Nanobody design against a PqqD family protein

The binder covers an arginine-rich stretch of strand and the neighbouring helices of its target, a PqqD family protein from an Acidobacteriota bacterium. All structures and outcomes here are model predictions, and experiments might show something different.

Target sequence: MKRKRNFLAMTPLRARDWNVGEDGRVRVLVPRYGSHRFGRWLAARVDRGPIRVRLDQTGSLVWKACDGTRNVAQIAEQVAPDLQAGSDEIHDRMSTYFRELEVSRFIRWQ

Starting nanobody: QVQLQESGGGLVQAGGSLRLSCAAAGRTDIINIIGWFRQAPGKEREFVGTMRWSDGSTYYADSVKGRFIISRDNAKNTVYLQMNSLKPEDTAVYYCAAELRLGEFMYLDLYWGQGTQVTVSS

Backbone model:
């Protein structure tokens, strides 16, 4: 179900560590055992790094734009050429993506 | 929500054959690519071969092409690595790994099994 409030005017900010791989695409780093002291202690003991979530090209472009200075509408216009899609399709895909990012706590709203 | 469990490793003579299994359980509907990697002691993890889940197409490293065959049993959600004409240099821990689609524009960077040891004696 599509939300009716002013989603396009909301401004996302990245809330997870991340890096860029050799393919130029983003990996979002998710703590495997939680972020608190015990989880970090355990991760160090078993020598397991964080879970790495790979974003494709479009996802990476959007992620990099989530620096707290642009709203969803501005980000959508920025990545529209890469999607090669109509305005409504871009907004639907963006809504889905941002909902997934929010639910996963990859971003927060300013 | 996907579990990968390798089995079938062991000791085998050079020139022999061995069949590895990778059983996938849980949310297997999100598997995009599944495949095999191996790591010999003191060396970096090496690509062996992959299968695209949707159509079964395969791709192999040059070092194993013609000797190793990846297949799948859809009823059991199990991928096999048939290893023929084995050489001592095939000795390694073999890992099953899968790429999972997590959402719009998002994938899990390879999800790994625990590995199974293959030792080829001369």
């Amino acid at each position: 179900m599509k939300r009716k409030r002013n989603f396009l005017a909301m401004t996302p900010l990245r809330a997870r560590d991340w890096n860029v791989g050799e393919d130029g695409r983003v990996r979002v780093l998710v703590p495997r055992y939680g972020s608190h002291r015990f989880g970090r202690w355990l991760a160090a003991r078993v020598d397991r790094g964080p879970i790495r979530v790979r974003l494709d090209q479009t996802g990476s472009l959007v992620w990099k734009a989530c620096d707290g200075t642009r709203n969803v509408a501005q980000i959508a216009e920025q990545v529209a050429p890469d999607l090669q899609a109509g305005s409504d399709e871009i907004h639907d895909r963006m809504s889905t993506y941002f909902r997934e990012l929010e639910v996963s706590r990859f971003i927060r709203w300013q | 929500q996907v579990q990968l469990q390798e089995s079938g490793g062991g000791l085998v003579q050079a020139g022999g054959s061995l069949r590895l299994s990778c059983a996938a359980a849980g949310r297997t509907d999100i598997i995009n690519i599944i495949g095999w990697f191996r790591q010999a002691p003191g060396k970096e993890r090496e690509f062996v071969g992959t299968m695209r889940w949707s159509d079964g197409s395969t791709y192999y490293a040059d070092s194993v092409k013609g000797r190793f065959i990846i297949s799948r049993d859809n009823a059991k959600n199990t991928v096999y690595l048939q290893m023929n004409s084995l050489k001592p240099e095939d000795t390694a821990v073999y890992y099953c790994a899968a790429e999972l689609r997590l959402g719009e524009f998002m994938y899990l960077d390879l999800y790994w099994g625990q590995g199974t040891q293959v030792t080829v004696s001369s």

Numbering is sequential along each chain, with no antibody scheme. The nanobody binds through CDR3, where all the replacements lie. Its backbone hydrogen-bonds to target R52, R54 and D56, while its M106 rests among target V53, L55, Y97, E100 and F106. Each variant is made from the best design so far and compared with it.

Y107V replaces a tyrosine that lies against target R54 and shares a backbone hydrogen bond with it. The change is predicted to be deleterious. The model cannot place this variant reliably, perhaps because valine is too short to cover the arginine as the ring does.

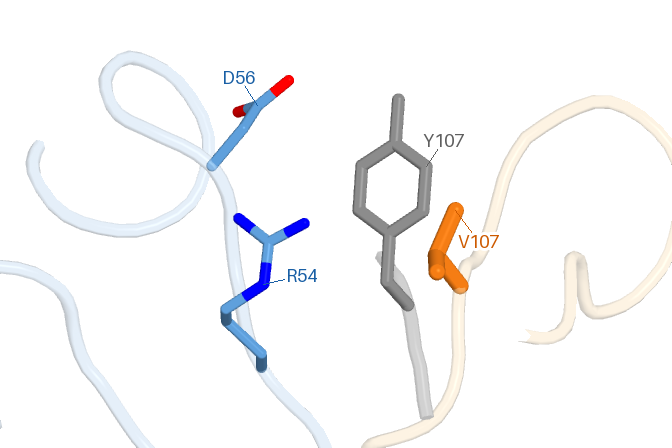
Y107V laid onto the earlier design's pose near R54 and D56, with the old side chain gray, the new one orange and target residues blue. Throughout, dashed lines are the polar contacts of just the one model drawn; the text follows the consensus of the predictions, so the two can differ.

F105K changes a ring that contacts target D56, T58, G59, R93 and Y97, at a position whose backbone also bonds to D56. The variant comes out behind in the prediction. Its placement is uncertain, but lysine probably fills this recess poorly and brings positive charge close to R93.

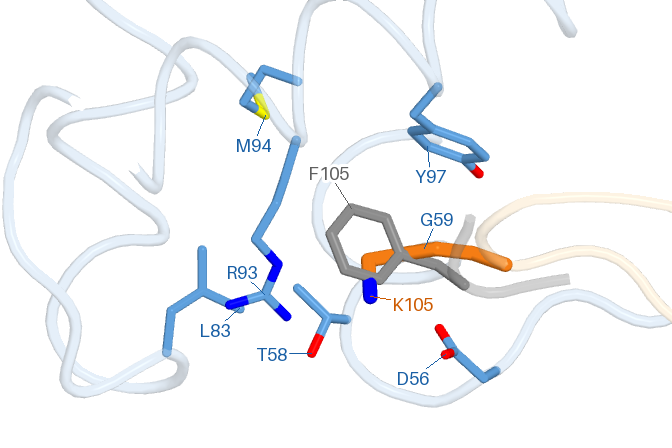
F105K with target D56, T58, G59, L83, R93, M94 and Y97.

L108I alters a leucine that only grazes target I51 and R52. The predicted effect is neutral, and leucine stays. Isoleucine just brushes R52, so neither isomer seems to contribute much.

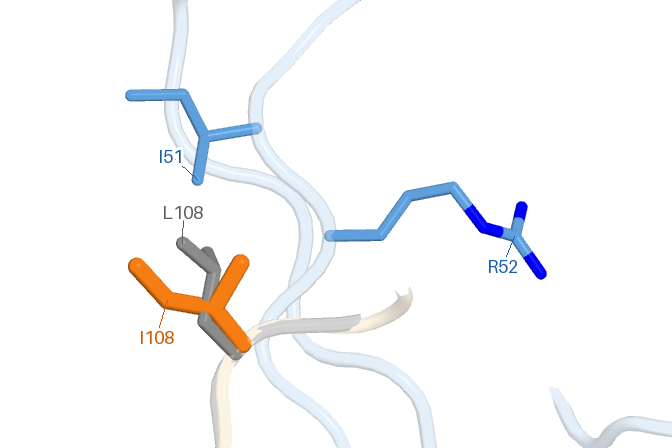
L108I beside target I51 and R52.

G103S adds a side chain where glycine makes slight contact with target E100. It scores above the starting design and is carried forward. The serine hydrogen-bonds to E100, which plausibly outweighs losses next door: binder E104 gives up its own backbone bond to E100 and its packing against target R93 and Y97.

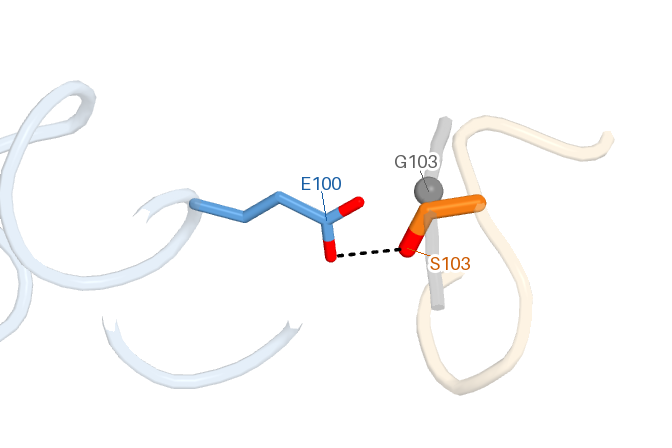
G103S beside target E100.

E104R reverses the charge of a residue that forms a salt bridge with target R93. The modelled interface deteriorates. The arginine only skims target D56, T96 and E100, and binder F105 loses touch with target T58, G59 and L83. Binder M106 and L108 gain contacts with target L101 and I51 respectively, but these apparently cannot offset the broken charge pair and loosened ring.

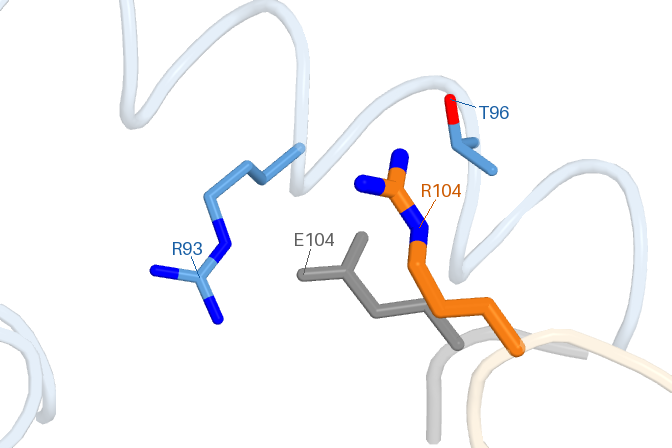
E104R near target R93 and T96.

E99F and Y107H together replace two neighbours of target R54, the glutamate that pairs with its charge and the tyrosine that lies against it. The variant falls far behind in the prediction. No dependable binding arrangement emerges. Disturbing R54 twice is a likely cause, though the two effects cannot be separated.

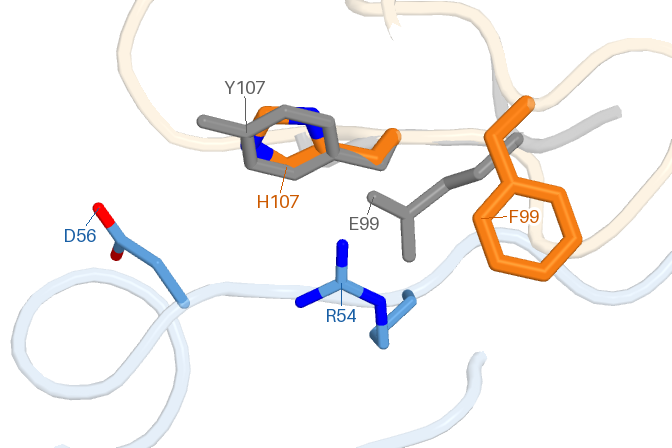
Y107H and E99F with target R54 and D56.

L102I and D109E also come together. The leucine rests on target V53, while the aspartate by now engages only target R52, through packing, a salt bridge and a backbone hydrogen bond. The pair is predicted to be beneficial, and both are kept. Isoleucine still rests on V53, and glutamate keeps the R52 contacts while also touching and pairing with target R27. Its extra reach may explain the gain, although this variant does not isolate it.

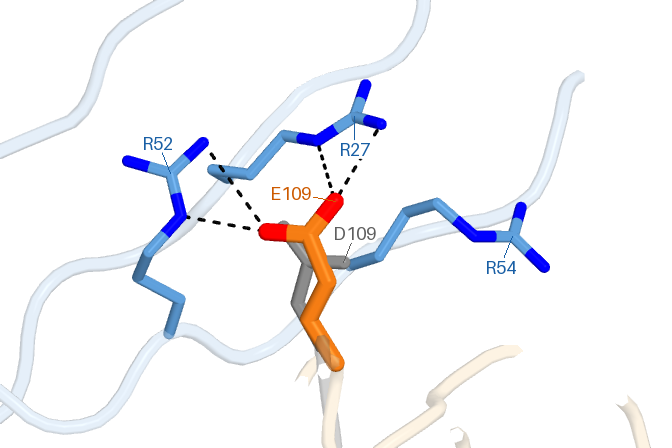
D109E among target R27, R52 and R54.

L110F changes a residue with no lasting contact with the target. The modelled interface improves, making this the best design so far. Phenylalanine makes no lasting contact either, but binder E109 now lies against target R54 and forms salt bridges with R27 and R54, no longer packing on R27 or R52. The benefit may be indirect, through the shape of the loop.

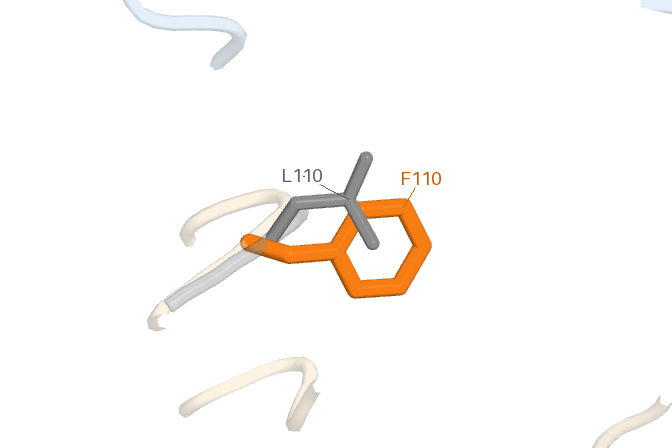
L110F, with no target residue close enough to be drawn.

E109D shortens the glutamate that bridges target R27 and R54 and bonds to the backbone of R52. This is expected to reduce affinity sharply. Aspartate keeps the backbone bond, but its side chain engages only R52. The same charge on a shorter arm seems unable to span the other two arginines in this design.

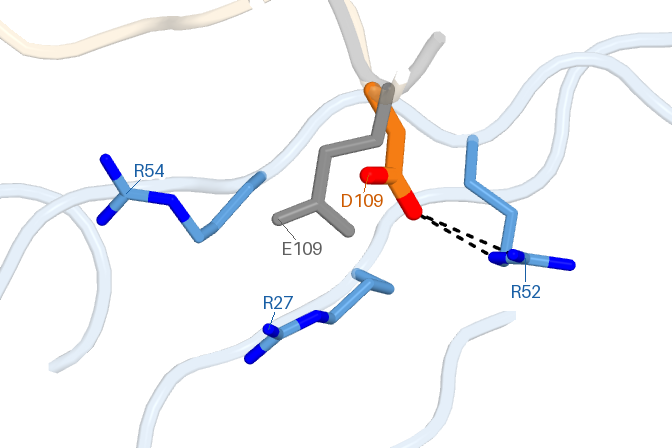
E109D with target R27, R52 and R54.

Y107E puts an acid in place of the ring lying against target R54. It scores far below the best design so far. The glutamate keeps the backbone bond and forms salt bridges with target R25 and R54, and binder E109 picks up target R52. However, the packing on R54 is gone, and binder F105 loses target L83. As with valine, the result suggests that tyrosine's broad face matters here, more even than added charge pairs.

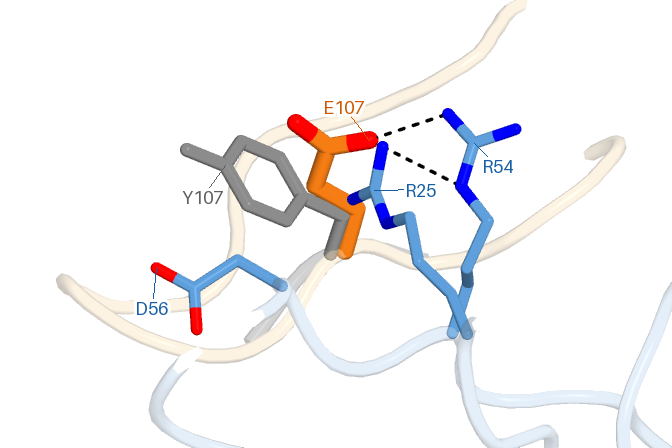
Y107E near target R25, R54 and D56.

E99Q removes the charge from a residue paired with target R54 while preserving its size. The replacement is predicted to be deleterious. Glutamine hardly reaches R54, and binder E109 also loses its salt bridge to that arginine. The charge at 99 may help hold R54 where both acids can meet it.

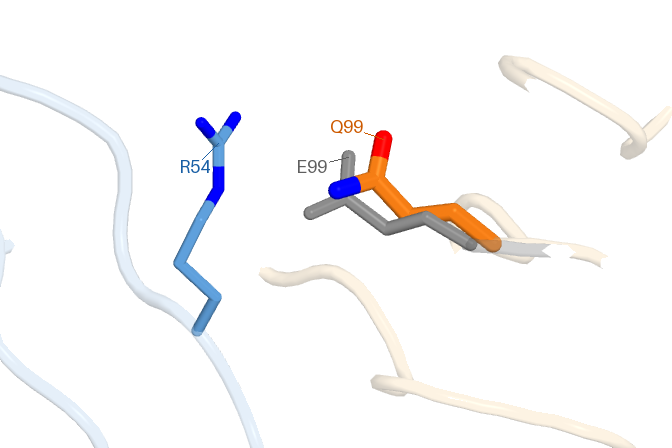
E99Q beside target R54.

S103K and L108W enlarge the serine bonded to target E100 and the leucine at the edge of target I51 and R52. The modelled interface deteriorates severely. Lysine leans on E100 without the hydrogen bond, tryptophan rests on I51, and the binder shifts. Its E104 loses the salt bridge to target R93, and its F105 leaves target T58 and G59. Added bulk at either position could be displacing the loop.

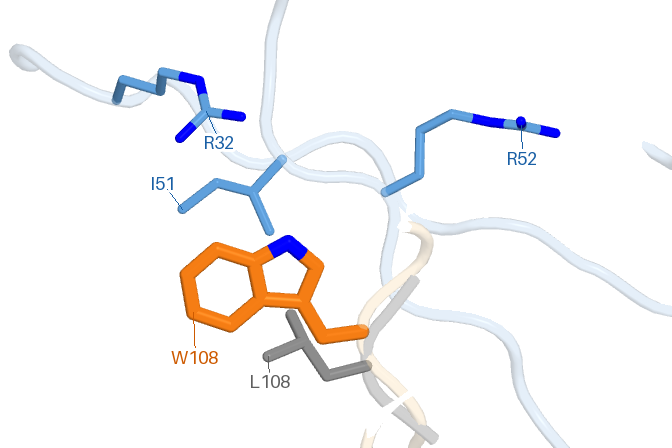
L108W near target R32, I51 and R52.

E109N substitutes a short, neutral amide for the glutamate linking target R27 and R54. The prediction puts it far behind. Only the backbone bond to target R52 survives, presumably because asparagine has neither the charge nor the reach.

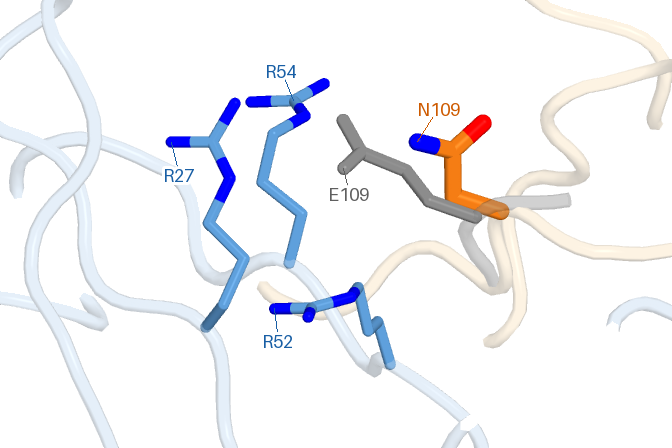
E109N with target R27, R52 and R54.

E109F places an aromatic ring at the same site, where glutamate pairs with target R27 and R54. A large drop in affinity is expected. The ring touches R27, R52 and R54 and the backbone bond persists, but the salt bridges are lost. At this position, packing appears to be no substitute for charge.

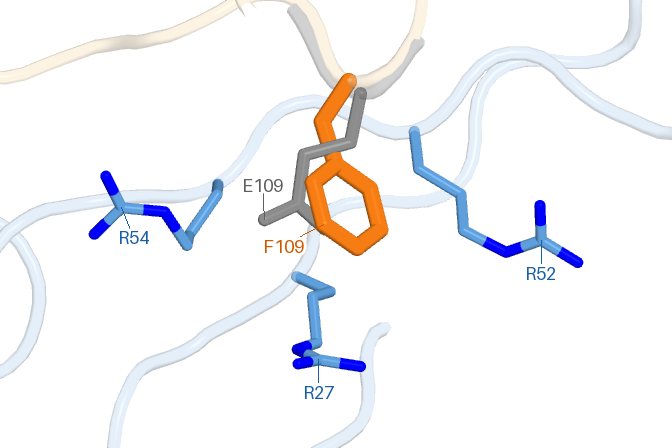
E109F among target R27, R52 and R54.

S103K combined with E109F replaces both the serine bonded to target E100 and the glutamate bridging target R27 and R54. The variant scores far lower. The model finds no convincing way to seat it. E109F is already costly alone, so the lysine's share is unknown.

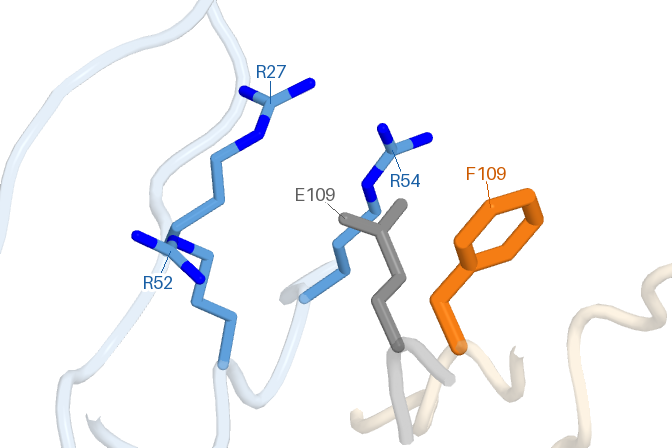
E109F in the double variant, with target R27, R52 and R54.

I102N with E109D makes the residue on target V53 polar and shortens the acid that spans target R27 and R54. The combination is predicted to be strongly deleterious. Its position on the target is unresolved. Asparagine is probably a poor partner for valine, but E109D alone could account for the decline.

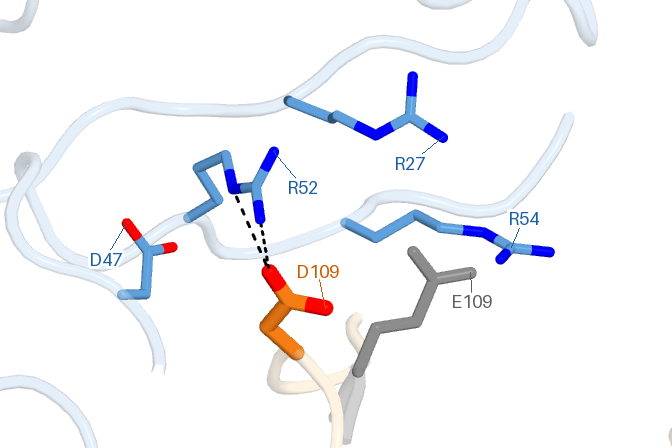
E109D in the double variant, with target R27, D47, R52 and R54.

F105D and E109T replace the ring seated among target D56, T58, G59, L83, M94 and Y97, and the glutamate paired with target R27 and R54. The variant comes out far behind in the prediction. No trustworthy complex is obtained. Aspartate would put charge into a partly hydrophobic recess beside D56, and threonine cannot form salt bridges, so either could be responsible.

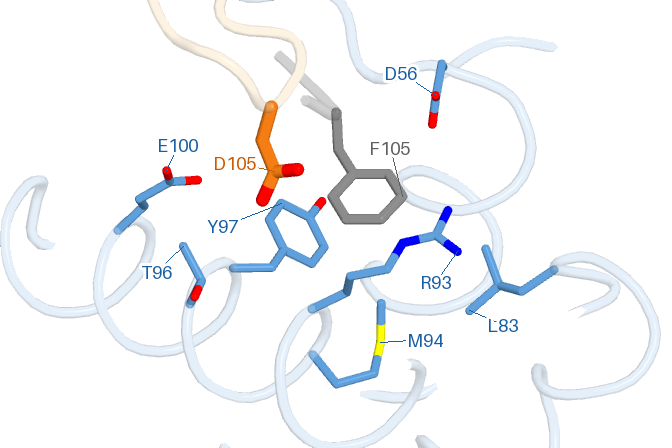
F105D laid onto the earlier design's pose, with target D56, L83, R93, M94, Y97 and E100.

The best design overall carries L102I, G103S, D109E and L110F. It scores far above the starting nanobody, and its interface is modelled with confidence.

Final nanobody: QVQLQESGGGLVQAGGSLRLSCAAAGRTDIINIIGWFRQAPGKEREFVGTMRWSDGSTYYADSVKGRFIISRDNAKNTVYLQMNSLKPEDTAVYYCAAELRISEFMYLEFYWGQGTQVTVSS

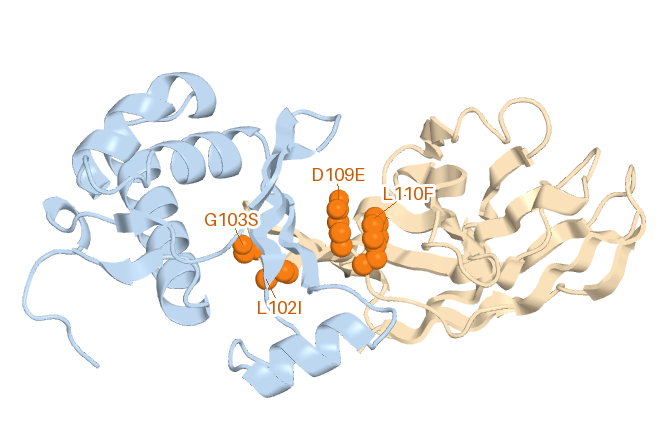
The final complex, with the target pale blue, the binder pale orange and the side chains that differ from the start as orange spheres.

The predictions favor a CDR3 that follows the backbone of target R52, R54 and D56 and meets the surrounding arginines with well-placed acids. Binder position 109 calls for glutamate, which is long enough to bridge target R27 and R54. Glutamates at binder 99 and 104 pair with target R54 and R93 respectively, while binder 107 prefers a tyrosine lying against R54.

Toward the helices, the models favor phenylalanine at binder 105 and a small hydrogen-bonding serine at 103, facing target E100. Hydrophobic residues at binder 102 and 106 cover target V53, though M106 is never varied. Phenylalanine at binder 110 appears to help indirectly, and 108 accepts leucine or isoleucine. The changes to avoid, by these predictions, are shortening or neutralizing E109, removing the charge at 99, reversing it at 104, trading the rings at 105 or 107 for small or charged side chains, and enlarging 103 and 108 together.